User: What surface does this minibinder cover on atroxlysin-1, the venom metalloproteinase of Bothrops atrox?

Target: TPEQQRYVDLFIVVDHGMFMKYNGNSDKIRRRIHQMVNIMKEAYSTMYIDILLTGVEIWSNKDLINVQPAAPQTLDSFGEWRKTDLLNRKSHDNAQLLTSTDFNGPTIGLAYVGSMCDPKRSTGVIQDHSEQDLMVAITMAHELGHNLGISHDTGSCSCGGYSCIMSPVLSHEPSKYFSDCSYIQCWDFIMKENPQCILNKR

Starting binder: DDDFNLSEEEMRRLAEKYLAKFGDGENYEEFMGSDEEEDEDGRVEKFFKFSPETIKRAVKALKKKRAAAQ

The two are predicted to dock like this:
């Protein structure tokens, strides 16, 4: 078991398509994000990781990157923008893009693995694929989990439910908890890589 | 069973998305793609909303419905 709590300063970026989907209602978007983060905080608490929402940026005028159905290209562009723009003006550990874009195939999220604190790679992209806060919150928790070194669950992984957060496919009735495998993998990553940005509460 | 009841609208949209790209071909693995990739920036992993079996079922249902309408 970990001896120390870790803290992830999370920054969420909302693309222009999301802004238009919500008819320019930034308050509604912010309220949904706060609900999602509360769900993520509960999920991560069992792993001794506290998620702190440090900011929300809504692209109300236009996208600042080329957001496209190809999730890998979108992630590459978002990561590069985060590195060269956002990180220079806002202190944070990790950034996630929430988009209205319908990613190719059945993809609803994509993230770099084991990349926490990296200027470009401490990022993920999340499709707003459901009206249910829980479903999109699980997706974002899943992608942040990849950034923390967690891979997809296998058949022996358990959280007491049918499907845990790191399942490769989202279940109709997903658990809002990480599996035993996820816990081990997360703390193996933290102990091996010792990502400096998540060591202390800000 | 991993497949849960999806609404008719969700099933139709999923099937139409597949057929628009692959037509009558059986390219379900290509539609899914690999859930893991590695490039210059490192390893990435995808998260999916639908299993291959769900996609197959949706496509079959839409094709049957279209055949019955002719």
């Amino acid at each position: 078991t970990p001896e120390q709590q870790r803290y992830v300063d999370l920054f969420i970026v909302v693309d222009h398509g999301m802004f238009m989907k919500y008819n320019g209602n930034s308050d509604k978007i912010r309220r949904r994000i706060h609900q999602m983060v509360n769900i993520m905080k509960e999920a991560y608490s069992t792993m001794y990781i506290d998620i702190l929402l440090t900011g929300v940026e809504i692209w109300s005028n236009k996208d600042l990157i080329n957001v496209q159905p190809a999730a890998p290209q979108t992630l590459d562009s978002f990561g590069e923008w985060r590195k060269t723009d956002l990180l220079n003006r806002k202190s944070h550990d990790n950034a996630q893009l929430l988009t209205s874009t319908d990613f190719n195939g059945p993809t609803i999220g994509l993230a770099y693995v084991g990349s926490m604190c990296d200027p470009k790679r401490s990022t993920g992209v999340i499709q707003d694929h459901s009206e249910q806060d829980l479903m999109v919150a699980i997706t974002m928790a899943h992608e942040l989990g990849h950034n923390l070194g967690i891979s997809h669950d296998t058949g022996s992984c358990s959280c007491g439910g049918y499907s845990c957060i790191m399942s490769p496919v989202l279940s109709h009735e997903p658990s809002k908890y990480f599996s035993d495998c996820s816990y081990i993998q997360c703390w193996d990553f933290i102990m091996k890589e010792n990502p400096q940005c998540i060591l202390n509460k800000r | 069973d991993d497949d849960f009841n999806l609404s008719e609208e969700e099933m139709r949209r999923l099937a139409e998305k597949y057929l628009a790209k692959f037509g009558d071909g059986e390219n379900y693995e290509e539609f899914m793609g690999s859930d893991e990739e590695e490039d210059e920036d490192g390893r990435v992993e995808k998260f999916f909303k639908f299993s291959p079996e769900t996609i197959k079922r949706a496509v079959k249902a839409l094709k049957k419905k279209r055949a019955a309408a002719q």

Model: It covers the active-site cleft, laying a strand beside the target's I108 to Y112 and reaching the surrounding loops. The structures are computed, and every statement about binding is a prediction drawn from a modeled interface, with nothing measured. Among the residues we discuss, those numbered up to 70 are the binder's and the rest are the target's. Each design is made from the best so far, the incumbent, and compared with it.

User: Binder K49 pairs its backbone with target P106, rests against I108 and H129, and hydrogen bonds to the H129 backbone. What does K49->M do?

Model: Predicted binding is stronger, and this becomes the incumbent. Methionine loses the bond to H129 but keeps the other contacts, while binder R13 gains a salt bridge to D102. An uncharged chain may sit more comfortably beside I108.

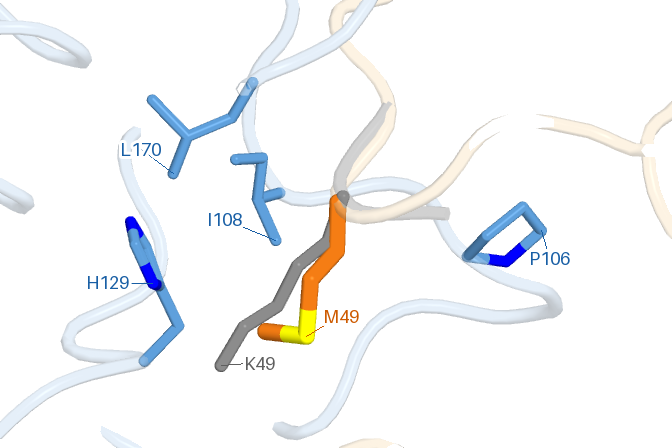
K49->M, with the old side chain gray, the new one orange, and target P106, I108, H129 and L170 blue. Throughout, dashed lines are the polar contacts of just the one model drawn; the description keeps to bonds found in a majority of the models.

User: And R43->I? The arginine meets target V113 through backbone pairing and packing, and hydrogen bonds to S151.

Model: Predicted affinity is lower, so R43 stays. Isoleucine keeps only the backbone pairing, probably because it is short and has no polar tip to offer S151.

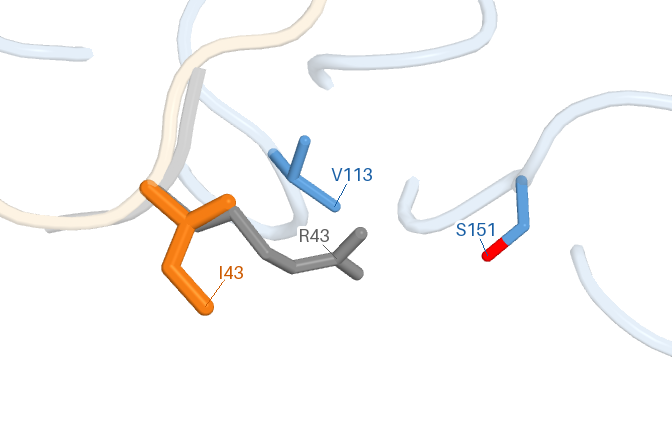
R43->I beside target V113 and S151.

User: F47 pairs with the backbone of target I108 and G109, in a pocket lined by T139, H142 and P168 to L170. How does F47->I fare?

Model: It is predicted to weaken binding greatly and is dropped. No reliable bound arrangement emerges, suggesting that a smaller, branched side chain cannot fill the pocket as the ring does.

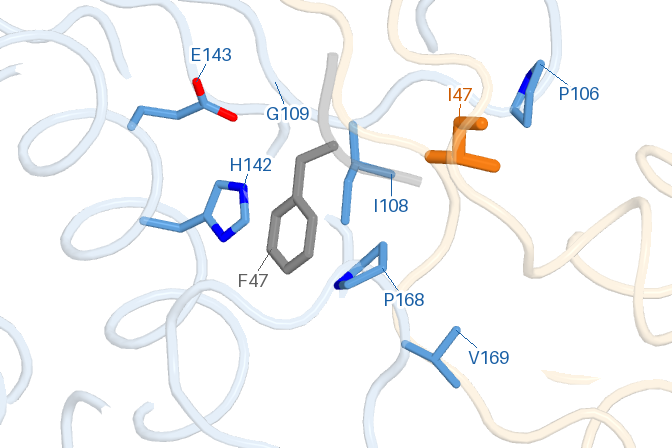
F47->I among target I108, G109, H142 and P168.

User: What about F47->Y + F48->I + I55->F? Besides the pocket residue, this changes two that touch target P106, with F48 also backbone-paired to P168 and L170.

Model: Predicted binding is far weaker, and the incumbent stands. The binder cannot be placed with confidence. The pocket may tolerate a hydroxyl poorly, but any of the three replacements could be responsible.

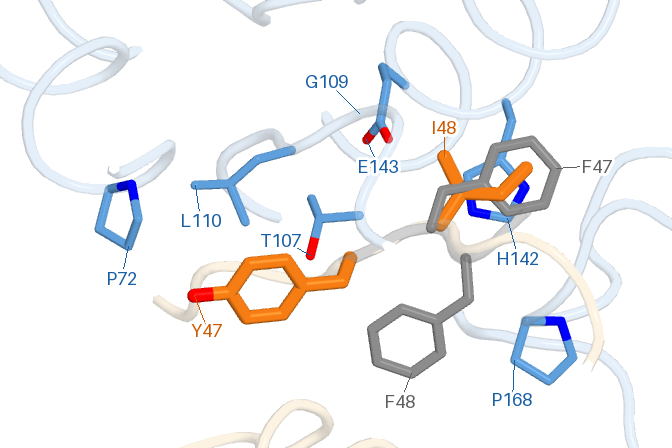
F47->Y + F48->I near target G109, H142, E143 and P168.

User: Consider N5->Y + F31->E + R43->M. N5 touches target H172, F31 lies against G105 and P106, and R43 reaches V113 and S151.

Model: Predicted affinity is much lower, so none is kept. The complex is too uncertain to read. Putting a charge where a ring covered P106 is one plausible cost, though it is not isolated.

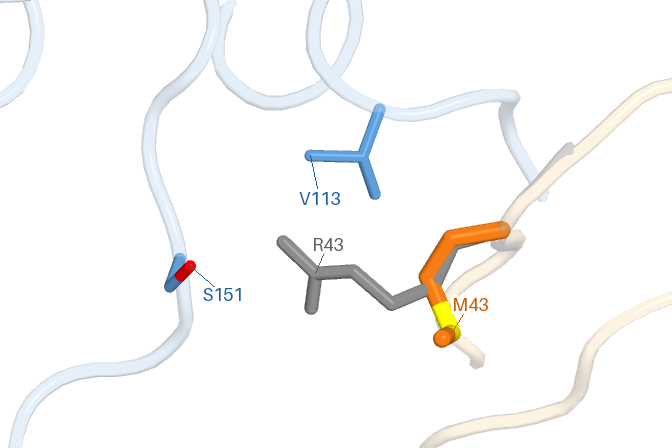
R43->M beside target V113 and S151.

User: What happens with R43->K, at that same contact with V113 and S151?

Model: Predicted binding is weaker, and arginine remains. Lysine holds V113 but misses S151, and binder R13 loses its salt bridge. Positive charge alone seems insufficient here: both lysine and isoleucine lose arginine's hydrogen bond.

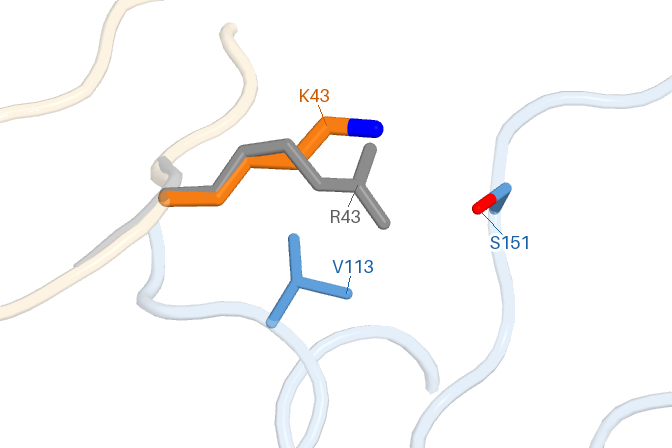
R43->K with target V113 and S151.

User: And V44->K + E45->I + F47->I? V44 contacts target L110 to Y112, E45 pairs with A111 and hydrogen bonds to H152, and F47 fills the pocket.

Model: The set is predicted to weaken binding sharply and is discarded. It yields no dependable placement. F47->I does that alone, so little can be learned about the other two.

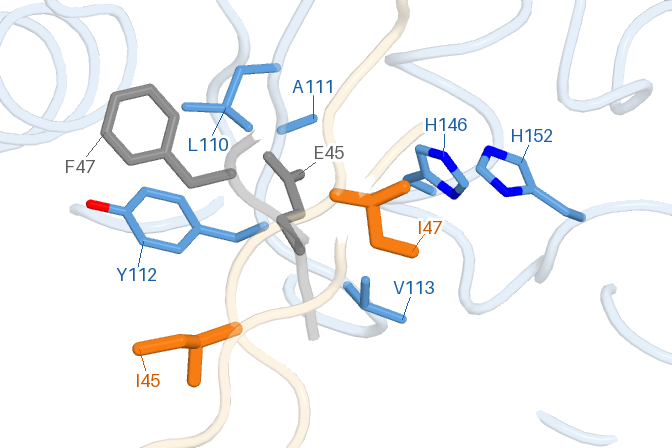
F47->I + E45->I near target A111, H146 and H152, with the old binder laid onto the new pose.

User: N5 leans on target H172 from a binder loop. What does N5->D change?

Model: Predicted affinity is about the same, so N5 stays. The aspartate makes a backbone hydrogen bond with H172, and gains and losses elsewhere may cancel out.

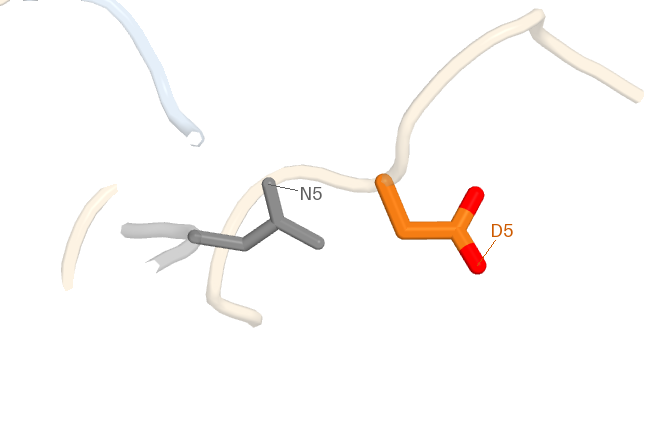
N5->D, with the old binder laid onto the new pose and no target residue near enough to draw.

User: How about V44->K + M49->K + F50->H? V44 lies along target L110 to Y112, M49 meets P106, I108 and H129, and F50 only grazes V169.

Model: Predicted binding is far stronger, making this the incumbent. The binder strand slides by one residue. K44 now pairs with V113, K49 pairs with L170, and H50 takes over the site at P106, I108 and H129. In this register E45 faces L110, K46 pairs with A111, and F48 inherits the pocket. The new alignment probably fits the cleft better, but no single replacement can take the credit.

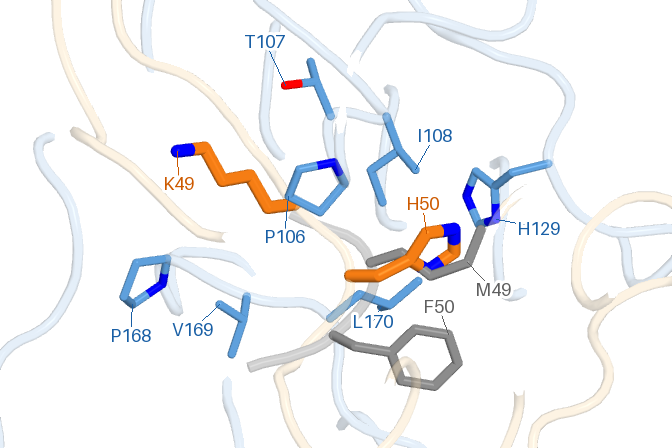
M49->K + F50->H near target P106, I108, H129 and L170.

User: What of E10->L + K46->M + P52->E? E10 touches target H129 and bonds to Q127, near the like-charged D102. K46 contacts V113, H146, S151 and H152, while P52 has no lasting target contact.

Model: Predicted affinity is far lower, and the incumbent is retained. There is no trustworthy complex to explain why. Losing proline might disturb the binder's third helix, but that is conjecture.

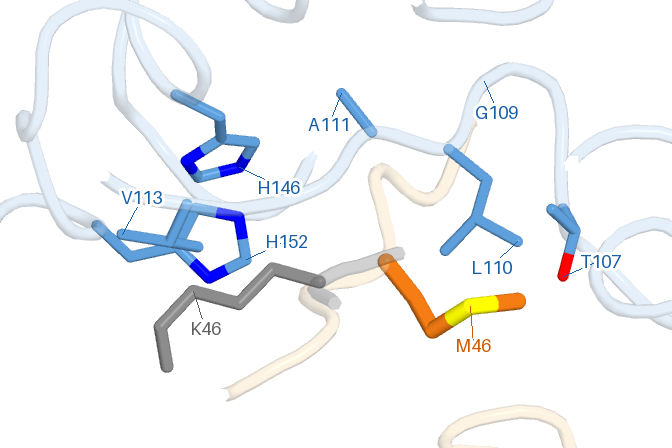
K46->M near target A111, V113, H146 and H152.

User: And L6->P + K17->Y + R43->E? L6 brushes target H129 and S130. K17 forms a salt bridge with D102 and bonds to the F103 and G105 backbones, and R43 now lies against R121.

Model: Together they are predicted to weaken binding, so all are dropped. P6 and E43 keep similar contacts, while Y17 merely rests on N104 and G105. Losing lysine's polar network probably outweighs any relief of repulsion at R121.

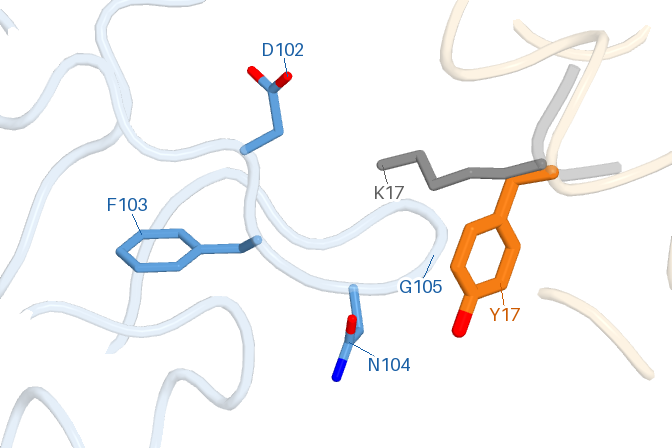
K17->Y beside target D102 to G105.

User: What does E10->L + E45->M + K46->M give? E10 sits by target D102, Q127 and H129, E45 against L75, L110 and Y112, and K46 by V113, H146, S151 and H152.

Model: Predicted affinity is higher, and all three enter the incumbent. L10 touches H129, and both methionines keep their predecessors' neighbors. M45 probably suits its greasy patch better than a carboxylate, and L10 removes a negative charge near D102. Since E10->L and K46->M are tolerated here, suspicion for their earlier setback falls on P52->E.

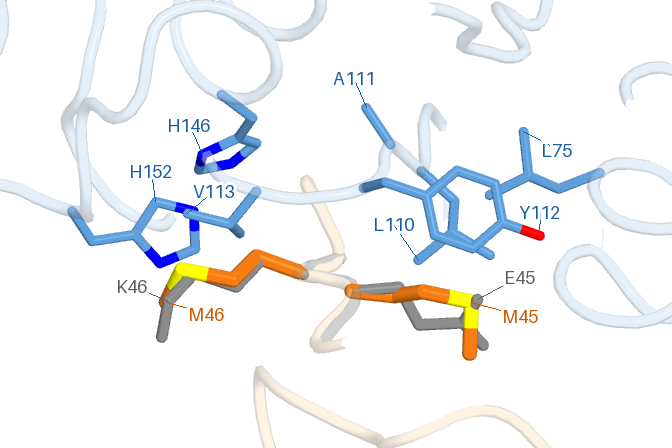
K46->M + E45->M among target L75, L110, Y112 and H146.

User: Take R43->P + M45->E + M46->K. R43 forms a salt bridge with target D118 beside R121, and the methionines occupy the sites just described.

Model: Predicted binding is much weaker, so the incumbent holds. P43 touches Y112 and R121 but loses D118, E45 loses L75, and K46 loses S151. Binder D39 and D41 also lose their salt bridges to R121. Proline may distort the strand, adding to the cost of the restored charges.

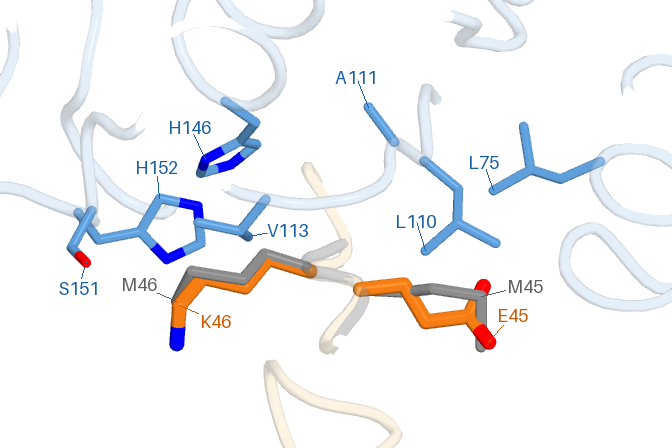
M46->K + M45->E near target L75, L110, H146 and S151.

User: How does D3->H + M46->Y + K49->F compare? D3 skims target H172, M46 lies by H146 and H152, and K49 touches P106 and pairs with L170.

Model: Predicted affinity is essentially unchanged, and the design is not adopted. H3 stays peripheral, Y46 keeps methionine's contacts, and F49 adds T107 and P168, while M45 loses L75. Positions 46 and 49 seem to have room for rings, perhaps because their backbones do much of the work.

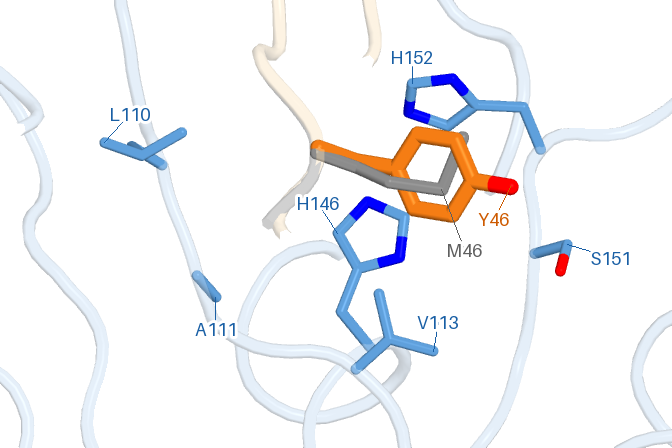
M46->Y beside target V113, H146, S151 and H152.

User: And L10->E + M45->E + H50->F? L10 touches target H129, M45 covers L75, L110 and Y112, and H50 meets P106 and I108.

Model: Predicted binding is slightly weaker, leaving the incumbent in place. E10 still touches H129, F50 adds a contact with it, and E45 again loses L75. The glutamates may cost a little more than the phenyl ring returns, though their effects are not separated.

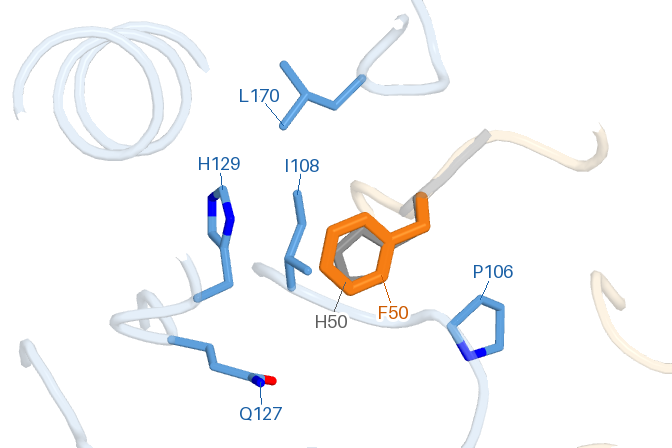
H50->F near target P106, I108 and H129.

User: What about R43->E + F48->D + K49->W? R43 bridges to target D118, F48 fills the pocket, and K49 meets P106 and L170.

Model: This is predicted to weaken binding severely and is rejected. E43 loses the D118 bridge. D48 keeps its backbone pairing but loses T139 and P168 to L170, and sits near the negative E143. W49 adds T107, P168 and V169. A short acid in the pocket is the likeliest cause, although it is not tested alone.

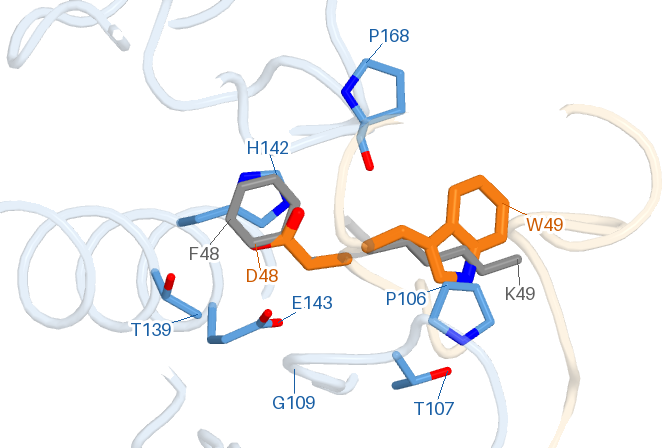
F48->D + K49->W among target P106, T139, H142 and E143.

User: Which design is best overall, and what does this target want?

Model: The best carries E10->L + V44->K + E45->M + K46->M + F50->H, with position 49 back to lysine. Its predicted binding is far stronger than the starting binder's, and its interface is modeled with confidence.

Final binder: DDDFNLSEELMRRLAEKYLAKFGDGENYEEFMGSDEEEDEDGRKMMFFKHSPETIKRAVKALKKKRAAAQ

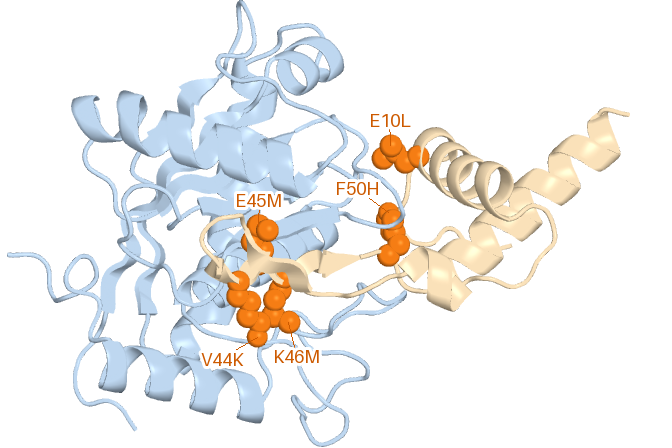
The final complex, with the target pale blue, the binder pale orange, and side chains that differ from the start as orange spheres.

The predictions favor a binder strand paired along the cleft through the backbones of positions 44, 46 and 48 to 50. They favor phenylalanine in the pocket by target T139 and H142, supplied by F48 in the final register. Around it they lean toward a nonpolar chain at 45 against L75, L110 and Y112, an uncharged one at 46, and leucine at 10. At the rim, they favor keeping K17 opposite target D102, R43 opposite D118, and D39 and D41 opposite R121. They argue against a smaller or more polar pocket residue and, less certainly because those replacements come in groups, against acids at 31, 45 or 52 and proline or glutamate at 43.